The target was a GFA family protein from Marivivens.

Target sequence: MIEGQCLCGEVKFRFDGTPEYIAECNCGACRRYATLWAYGDHDTIEIEHGEMVVYFRNDKMLGFYSCAKCGCTTHWDGAEPGYRGRRAVNMRLAEPEDIKDIRIRHFDGRDTWTYLD

Starting minibinder: GLEERLLAAARRILERAEERARRQLEGPVLERITNMLPMALEDAERSIRRKASPEIVEQARLRAEYILENLADVVEAGRQ

Predicted complex (target, then binder):
Amino acid sequence: MIEGQCLCGEVKFRFDGTPEYIAECNCGACRRYATLWAYGDHDTIEIEHGEMVVYFRNDKMLGFYSCAKCGCTTHWDGAEPGYRGRRAVNMRLAEPEDIKDIRIRHFDGRDTWTYLD
Amino acid sequence: GLEERLLAAARRILERAEERARRQLEGPVLERITNMLPMALEDAERSIRRKASPEIVEQARLRAEYILENLADVVEAGRQ
């Protein structure tokens, strides 16, 4: 189990088990939020939070959630009508020791929608 | 069983969407869209295995249609 929290502690997450990889996406949103995504669903990811700010991109397929108090981007959920169940937490908010041995994959969300490695 | 029928229906949605994309698109746009569609199907299949519901298939169909109908926005969002 891996835990993480935002800077002020108002948002806390728990990731059940250890993900096979964490993803660094190069798309315009992910590079600006500087996130490392661990993918799961409602069974593998639990999130406790206060007030959140959400940003939806032009395609409206994903909502990026950030703590309303400290601004840390903590998770995303699918916003599109077809898919519910996959979500991701930002592993930059976990302790470095807890993620140091997890493979980082680089996802090309900007152009090809494929993993580069 | 219901799960198997729903999985087959979701796969047919992907096959039709990919065929449409390959007829209408080319180059980098085609590459991106044909990579997005299988990942959307994978998400739908995971959801069906958790809850075998026809609603999930309809939502997958709507997402596939959204991707194909909103190509410019889908491509641009990745670059923003």
């Amino acid at each position: 189990m891996i835990e993480g929290q935002c800077l002020c502690g108002e948002v806390k997450f728990r990731f059940d088990g250890t993900p096979e990889y964490i993803a660094e996406c190069n798309c315009g949103a992910c590079r600006r939020y500087a996130t490392l995504w661990a993918y799961g669903d409602h069974d593998t990811i639990e999130i406790e939070h206060g007030e959140m700010v959400v940003y939806f991109r032009n395609d409206k397929m994903l909502g990026f959630y950030s703590c309303a108090k400290c601004g840390c981007t903590t998770h995303w959920d699918g916003a599109e009508p077809g898919y519910r169940g996959r979500r991701a937490v930002n592993m930059r908010l976990a302790e470095p020791e807890d993620i140091k041995d997890i493979r980082i994959r680089h996802f090309d969300g900007r152009d090809t929608w494929t993993y580069l490695d | 069983g219901l799960e198997e029928r729903l999985l087959a229906a979701a796969r047919r949605i992907l096959e039709r969407a990919e065929e449409r994309a390959r007829r209408q698109l080319e180059g980098p746009v085609l590459e991106r869209i044909t990579n997005m569609l299988p990942m959307a199907l994978e998400d739908a299949e995971r959801s069906i295995r958790r809850k075998a519901s026809p609603e999930i298939v309809e939502q997958a169909r709507l997402r596939a249609e959204y991707i194909l109908e909103n190509l410019a926005d889908v491509v641009e969002a990745g670059r923003q």

All structures and effects on binding described here were predicted by computation, and none was measured.

## Step 1: D43E and A60S

With D43E and A60S, the design scored far below the starting template. Binder Asp43 had formed a salt bridge with target Arg86 and rested against Tyr83, which binder Ala60 only grazed. The variant could not be placed reliably on the target. Glutamate keeps the charge but may have been too long, although the serine could also have contributed.

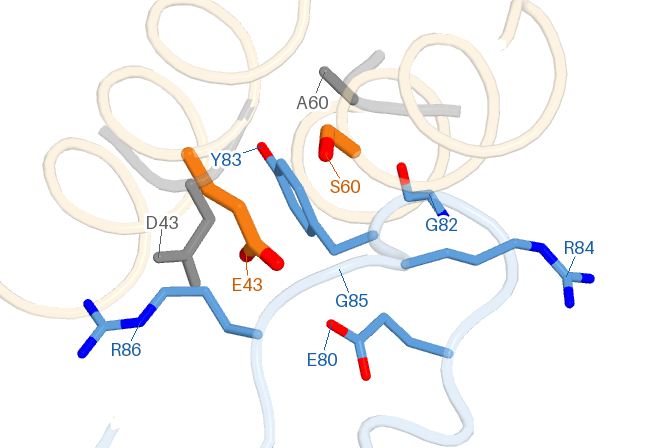
D43E and A60S, overlaid on the template's pose near target Tyr83 and Arg86, with old side chains in gray, new ones in orange and target residues in blue. Throughout, dashed lines are the polar contacts of just the one model drawn; the description keeps to bonds found in a majority of the models.

## Step 2: Q59M and V74I

Predicted affinity was higher with Q59M and V74I, and both entered the template. Met59 kept the glutamine's contact with target Gly82 and also reached Arg84. Where Val74 had only brushed target Asp59, Ile74 lay against Asp59 and Met61. Extra nonpolar packing at either site may explain the gain, despite binder Arg46 losing its packing against target Arg86.

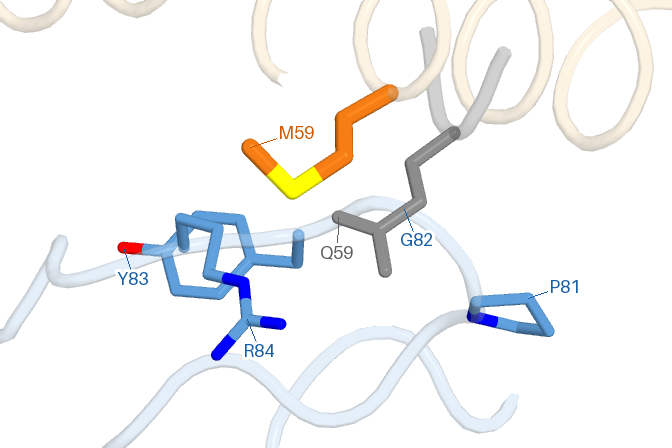
Q59M beside target Gly82, Tyr83 and Arg84.

## Step 3: R32W and M39R

The pair R32W and M39R scored far below the template and gave no dependable binding mode. Binder Arg32 had hydrogen-bonded to the backbone of target Gly109, Arg110 and Asp111, a network that tryptophan's single donor could hardly reproduce. Binder Met39 had lain against target Phe107, Trp113 and Tyr115, an aromatic patch where burying a charge was probably costly.

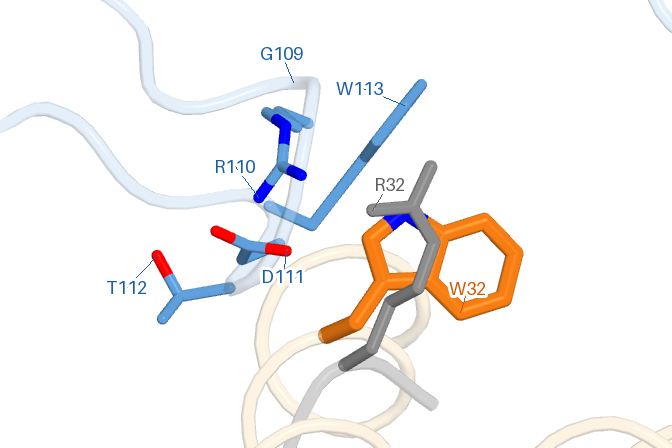
R32W, overlaid on the template's pose beside target Gly109 to Trp113.

## Step 4: E15A, E31R and A77S

Introducing E15A, E31R and A77S left predicted affinity about the same, and the template was retained. Binder position 15 made no consistent contact, and Arg31 leaned on target Thr112 as the glutamate had. Ser77 added a hydrogen bond to the backbone of target Asp59, perhaps offset by losses elsewhere, including the salt bridge from binder Arg50 to target Asp43.

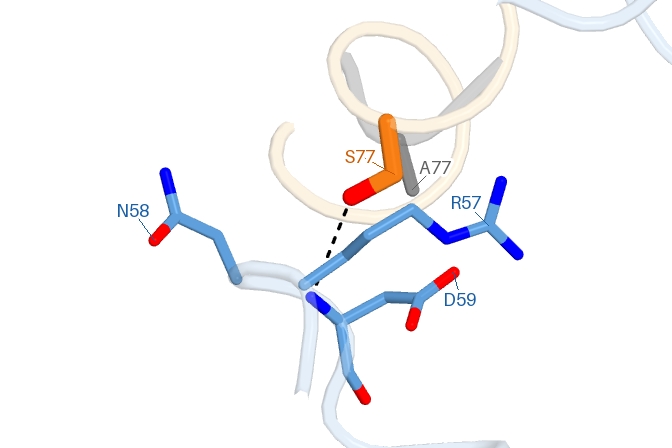
A77S beside target Arg57, Asn58 and Asp59.

## Step 5: M36N, Y66W and I67L

Predicted affinity was much lower for M36N, Y66W and I67L. Binder Met36 had touched both Met61 and Trp113 of the target, whereas Asn36 reached only Trp113. Trp66 gained a hydrogen bond to target Glu80, and Leu67 met target Trp113. A short polar residue at a hydrophobic site may have outweighed these additions, but no substitution was isolated.

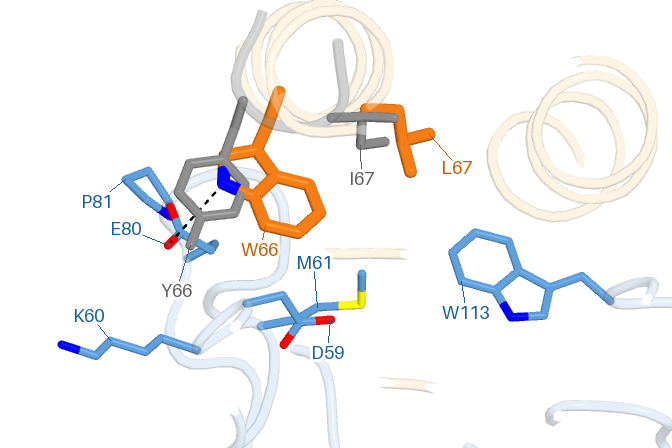
Y66W and I67L among target Asp59, Met61, Glu80 and Trp113.

## Step 6: R32D and D43G

The variant carrying R32D and D43G scored far below the template, with no reliable complex. Aspartate at binder position 32 would present a negative charge to the target backbone oxygens that had accepted arginine's hydrogen bonds. Glycine at 43 removed the carboxylate paired with target Arg86. Either loss might have sufficed.

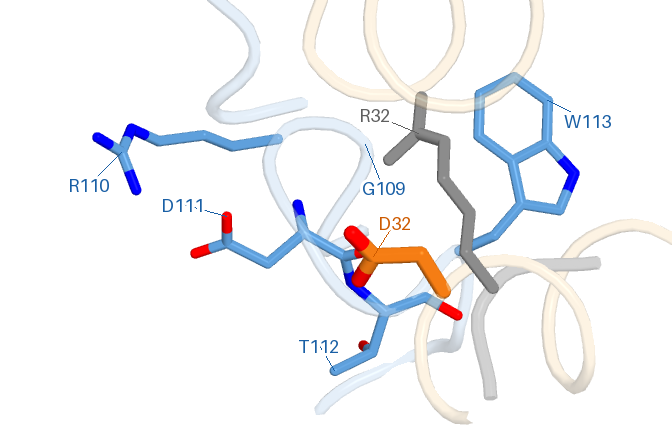
R32D, overlaid on the template's pose near target Gly109, Arg110 and Asp111.

## Step 7: E31P and E76M

E31P and E76M scored about level with the template and were not kept. Pro31 all but lost the contact with target Thr112, while Met76 settled against target Asn58, which the glutamate had scarcely reached. Binder Ile74 also lost contact with target Met61. These changes were either minor or mutually compensating.

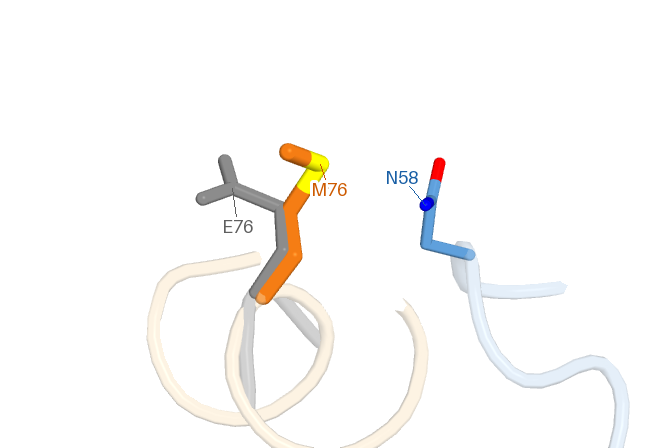
E76M beside target Asn58.

## Step 8: D43I and I74Q

With D43I and I74Q, predicted affinity was far lower, and the binder's placement became uncertain. Isoleucine could not replace the salt bridge to target Arg86, and glutamine put a polar amide where binder Ile74 had met target Asp59 and Met61. Both plausibly mismatched their surroundings.

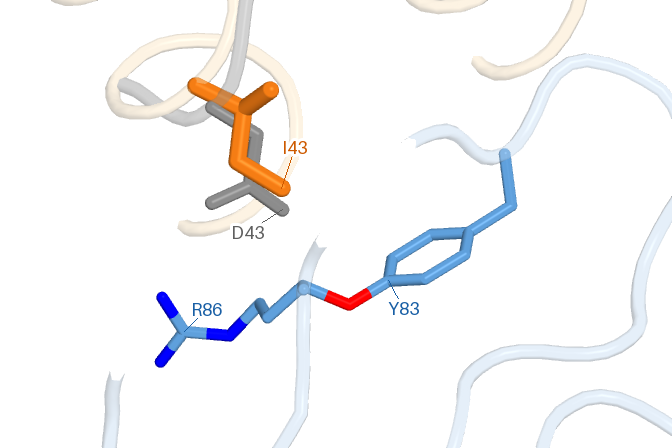
D43I, overlaid on the template's pose near target Tyr83 and Arg86.

## Step 9: N35T and M59N

N35T with M59N scored far below the template and yielded no trustworthy model. Binder Asn35 had hydrogen-bonded to the backbone of target Thr112 while lying against Trp113 and Thr114, and the shorter, branched threonine may have been unable to do so. Asn59 offered less nonpolar surface than methionine to target Gly82 and Arg84.

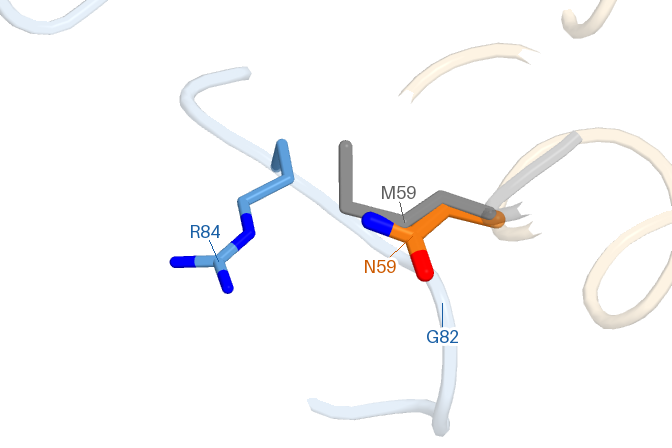
M59N, overlaid on the template's pose beside target Gly82 and Arg84.

## Step 10: E31M, D43I and Y66T

Combining E31M, D43I and Y66T gave a much lower predicted affinity and no well-defined complex. The charge partner of target Arg86 was again removed. Binder Tyr66 had hydrogen-bonded to the backbone of target Asp59 and contacted Met61 and Glu80, a span probably beyond threonine. Position 31, having tolerated arginine and proline, was a less likely cause.

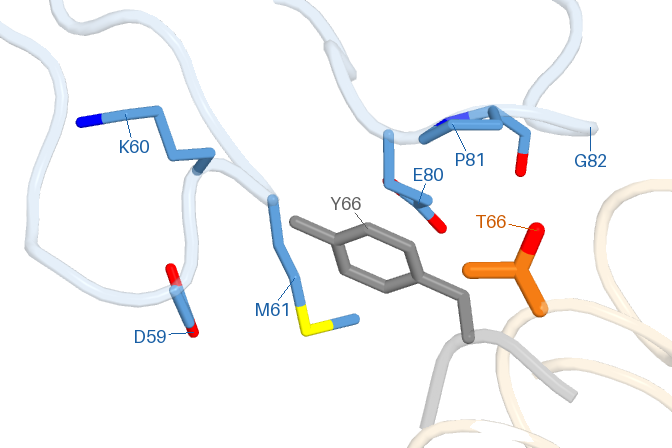
Y66T, overlaid on the template's pose among target Asp59, Met61 and Glu80.

## Step 11: R32K, L62F and I74F

The design with R32K, L62F and I74F scored far below the template and could not be positioned with confidence. Lysine kept the charge of binder Arg32 but lacked the broad guanidinium group that had engaged three target backbone positions. The phenylalanines may also have crowded the target, near Pro81 and Gly82 for position 62 and near Asp59 and Met61 for 74.

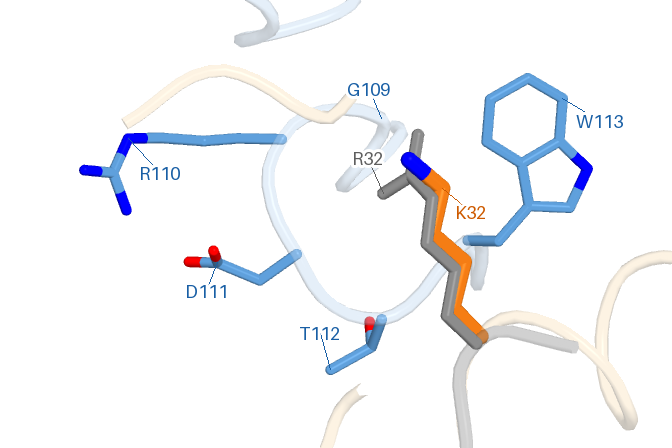
R32K, overlaid on the template's pose beside target Gly109 to Trp113.

## Step 12: M59N and D73A

Predicted affinity was lower after M59N and D73A. Asn59 retained target Gly82 but lost Arg84, and Ala73 retained target Asp59 but lost Asn58. Binder Gln80 also gave up a hydrogen bond to target Asn58. Because M59N left the complex intact here, N35T probably contributed to the larger loss in step 9.

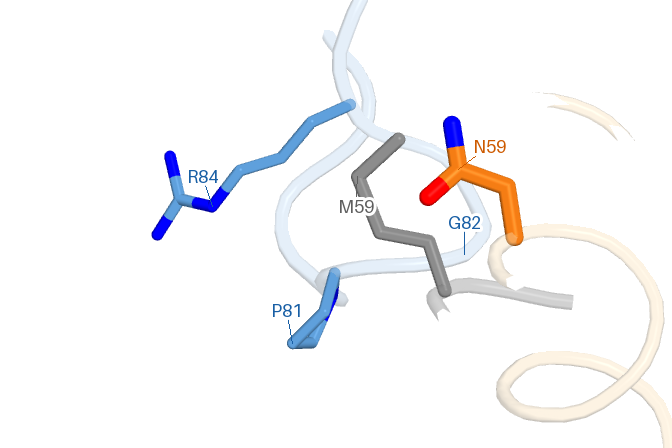
M59N beside target Pro81, Gly82 and Arg84.

## Step 13: N35D, R50L and I67T

Together, N35D, R50L and I67T scored far below the template, leaving the binding mode unresolved. Asp35 lacked the amide donor for the bond to the backbone of target Thr112, and Leu50 could not keep the salt bridges to target Asp41 and Asp43. Binder Ile67 had only skimmed target Met61, so its contacts explained little.

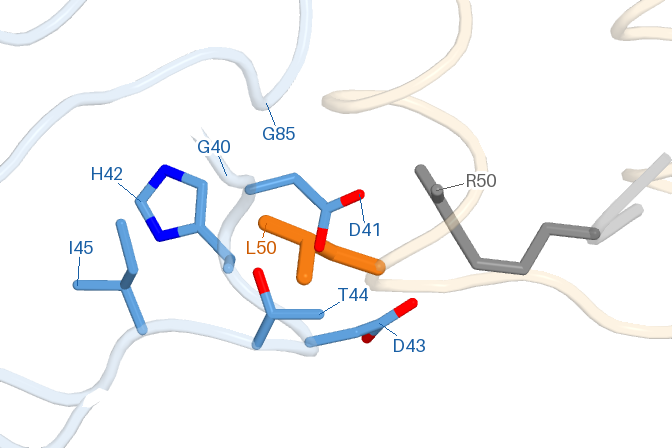
R50L, overlaid on the template's pose near target Asp41 and Asp43.

## Step 14: E31R, P38E and S47E

The variant with E31R, P38E and S47E scored above the template and replaced it. Ser47 had made no lasting contact, whereas Glu47 formed a salt bridge with target Arg86. Arg31 only grazed target Thr112, and position 38 still had no steady partner. The new charge pair offered a plausible explanation, but it was not isolated, and other contacts shifted: binder Arg63 gained a hydrogen bond to target Tyr83, while binder Met59 lost target Arg84.

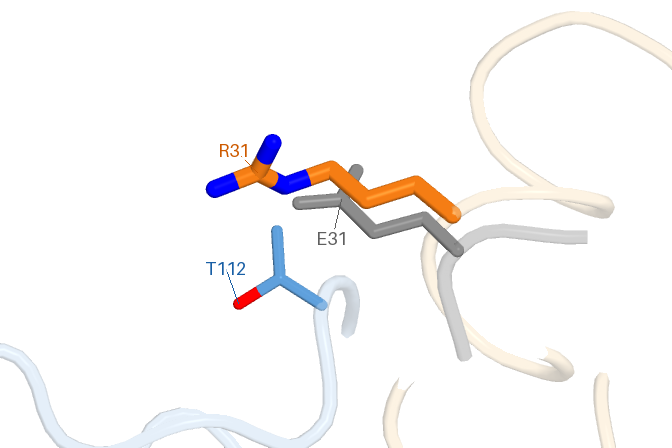
E31R beside target Thr112.

## Step 15: R31E and E76S

R31E and E76S made predicted affinity far lower than that of the new template, and no reliable complex emerged. The replaced residues had made only glancing contact with target Thr112 and Asn58, respectively, and earlier templates had carried Glu31. The contacts did not explain this result.

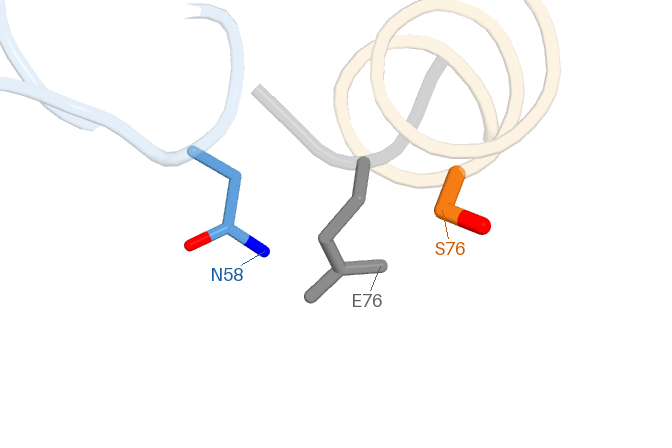
E76S, overlaid on the template's pose beside target Asn58.

## Step 16: D43K, L62F and Q80E

With D43K, L62F and Q80E, the design scored far below the template, and its placement was doubtful. Lys43 would set a positive charge against target Arg86, and Phe62 would add bulk near target Pro81. Binder Gln80 had hydrogen-bonded to the backbone and side chain of target Asn58, and glutamate lacks its amide donor. Any of these could have contributed.

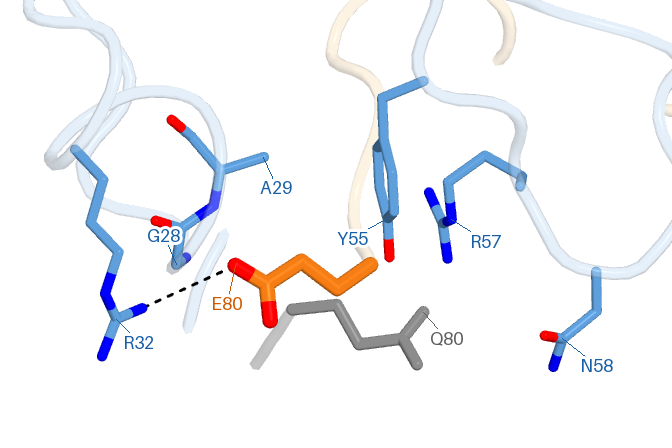
Q80E among target Ala29, Arg57 and Asn58.

## Step 17: R31Y, Y66S and Q80T

A much lower predicted affinity followed R31Y, Y66S and Q80T, again without a dependable model. Ser66 removed the ring that had lain across target Asp59, Met61 and Glu80, and Thr80 may have been too short to keep the bonds to target Asn58. Binder Arg31 had little direct contact to lose, though its role could not be excluded.

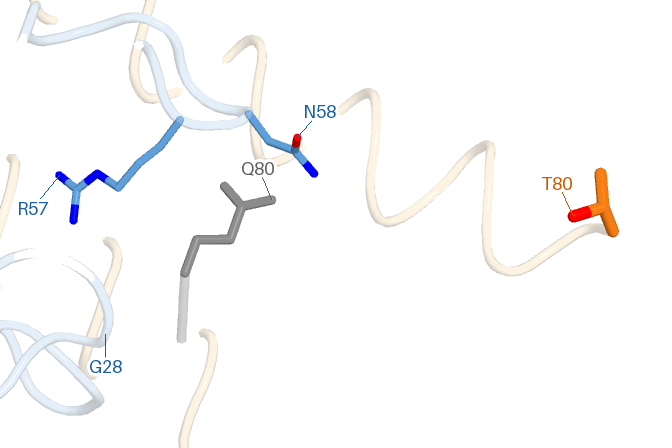
Q80T, overlaid on the template's pose near target Gly28, Arg57 and Asn58.

## Step 18: V75A and A77S

Predicted affinity was higher with V75A and A77S, which were both carried forward. Binder position 75 made no consistent target contact before or after. Ser77 kept its backbone hydrogen bond to target Arg57 but lost the alanine's packing. Elsewhere, binder Met39 gained contact with target Tyr115 and binder Tyr66 with target Pro81, while other contacts lapsed. The local contacts did not account for the gain, which may have been indirect.

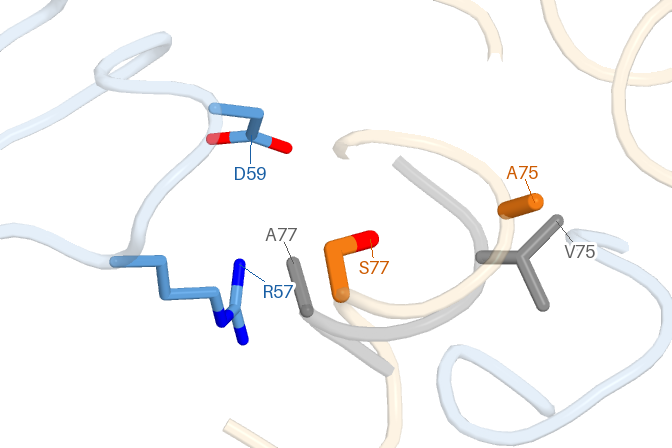
A77S and V75A, with target Arg57 and Asp59.

## Step 19: E47S and S77A

The reversions E47S and S77A scored about the same as the template, which stayed in place. Binder positions 47 and 43 both lost their salt bridges to target Arg86, while Ala77 regained contact with target Asp59. Unless the two effects cancelled, neither Glu47 nor Ser77 was essential to the earlier gains.

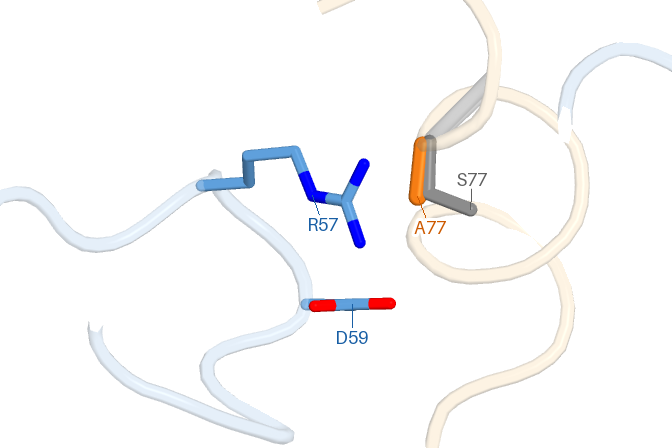
S77A beside target Arg57 and Asp59.

## The final design and the target's preferences

The best design was the template from step 18, which scored far above the start and carried E31R, P38E, S47E, Q59M, V74I, V75A and A77S.

Final sequence: GLEERLLAAARRILERAEERARRQLEGPVLRRITNMLEMALEDAEREIRRKASPEIVEMARLRAEYILENLADIAESGRQ

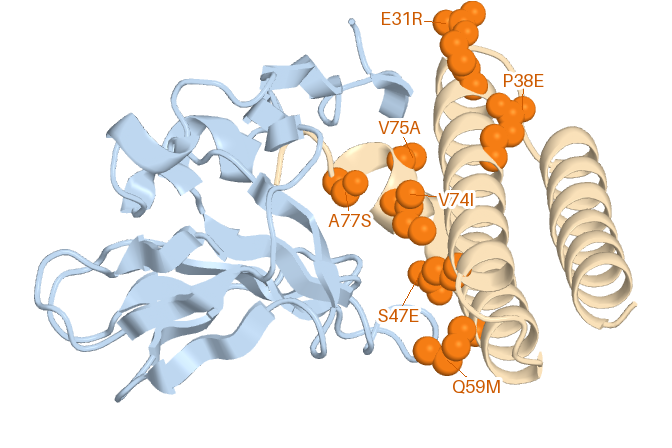
The final complex, with the target in pale blue, the binder in pale orange and side chains that differ from the start as orange spheres.

Because substitutions always came in groups, the preferences at single positions remained inferences. On the binder's second helix, the predictions favored Arg32 and Asn35 as hydrogen-bond donors to the target backbone from Gly109 to Thr112. They favored flexible, nonpolar methionines at 36 and 39 against target Met61, Phe107, Trp113 and Tyr115. Complementary charges completed this face, with binder Asp43, and less decisively Glu47, meeting target Arg86, and binder Arg50 meeting target Asp41.

On the third helix and tail, the predictions favored methionine at 59 beside target Gly82, tyrosine at 66 spanning target Asp59, Met61 and Glu80, and a medium-sized aliphatic residue such as isoleucine at 74. Binder Asp73 and Gln80 supplied polar side chains around target Asn58.

The changes to avoid, judged by predicted affinity, were replacing binder Arg32, Asn35 or Asp43, even conservatively, placing polar or charged residues at 36, 39 or 74, shrinking the side chain at 59 or 66, and introducing phenylalanine at 62 or 74.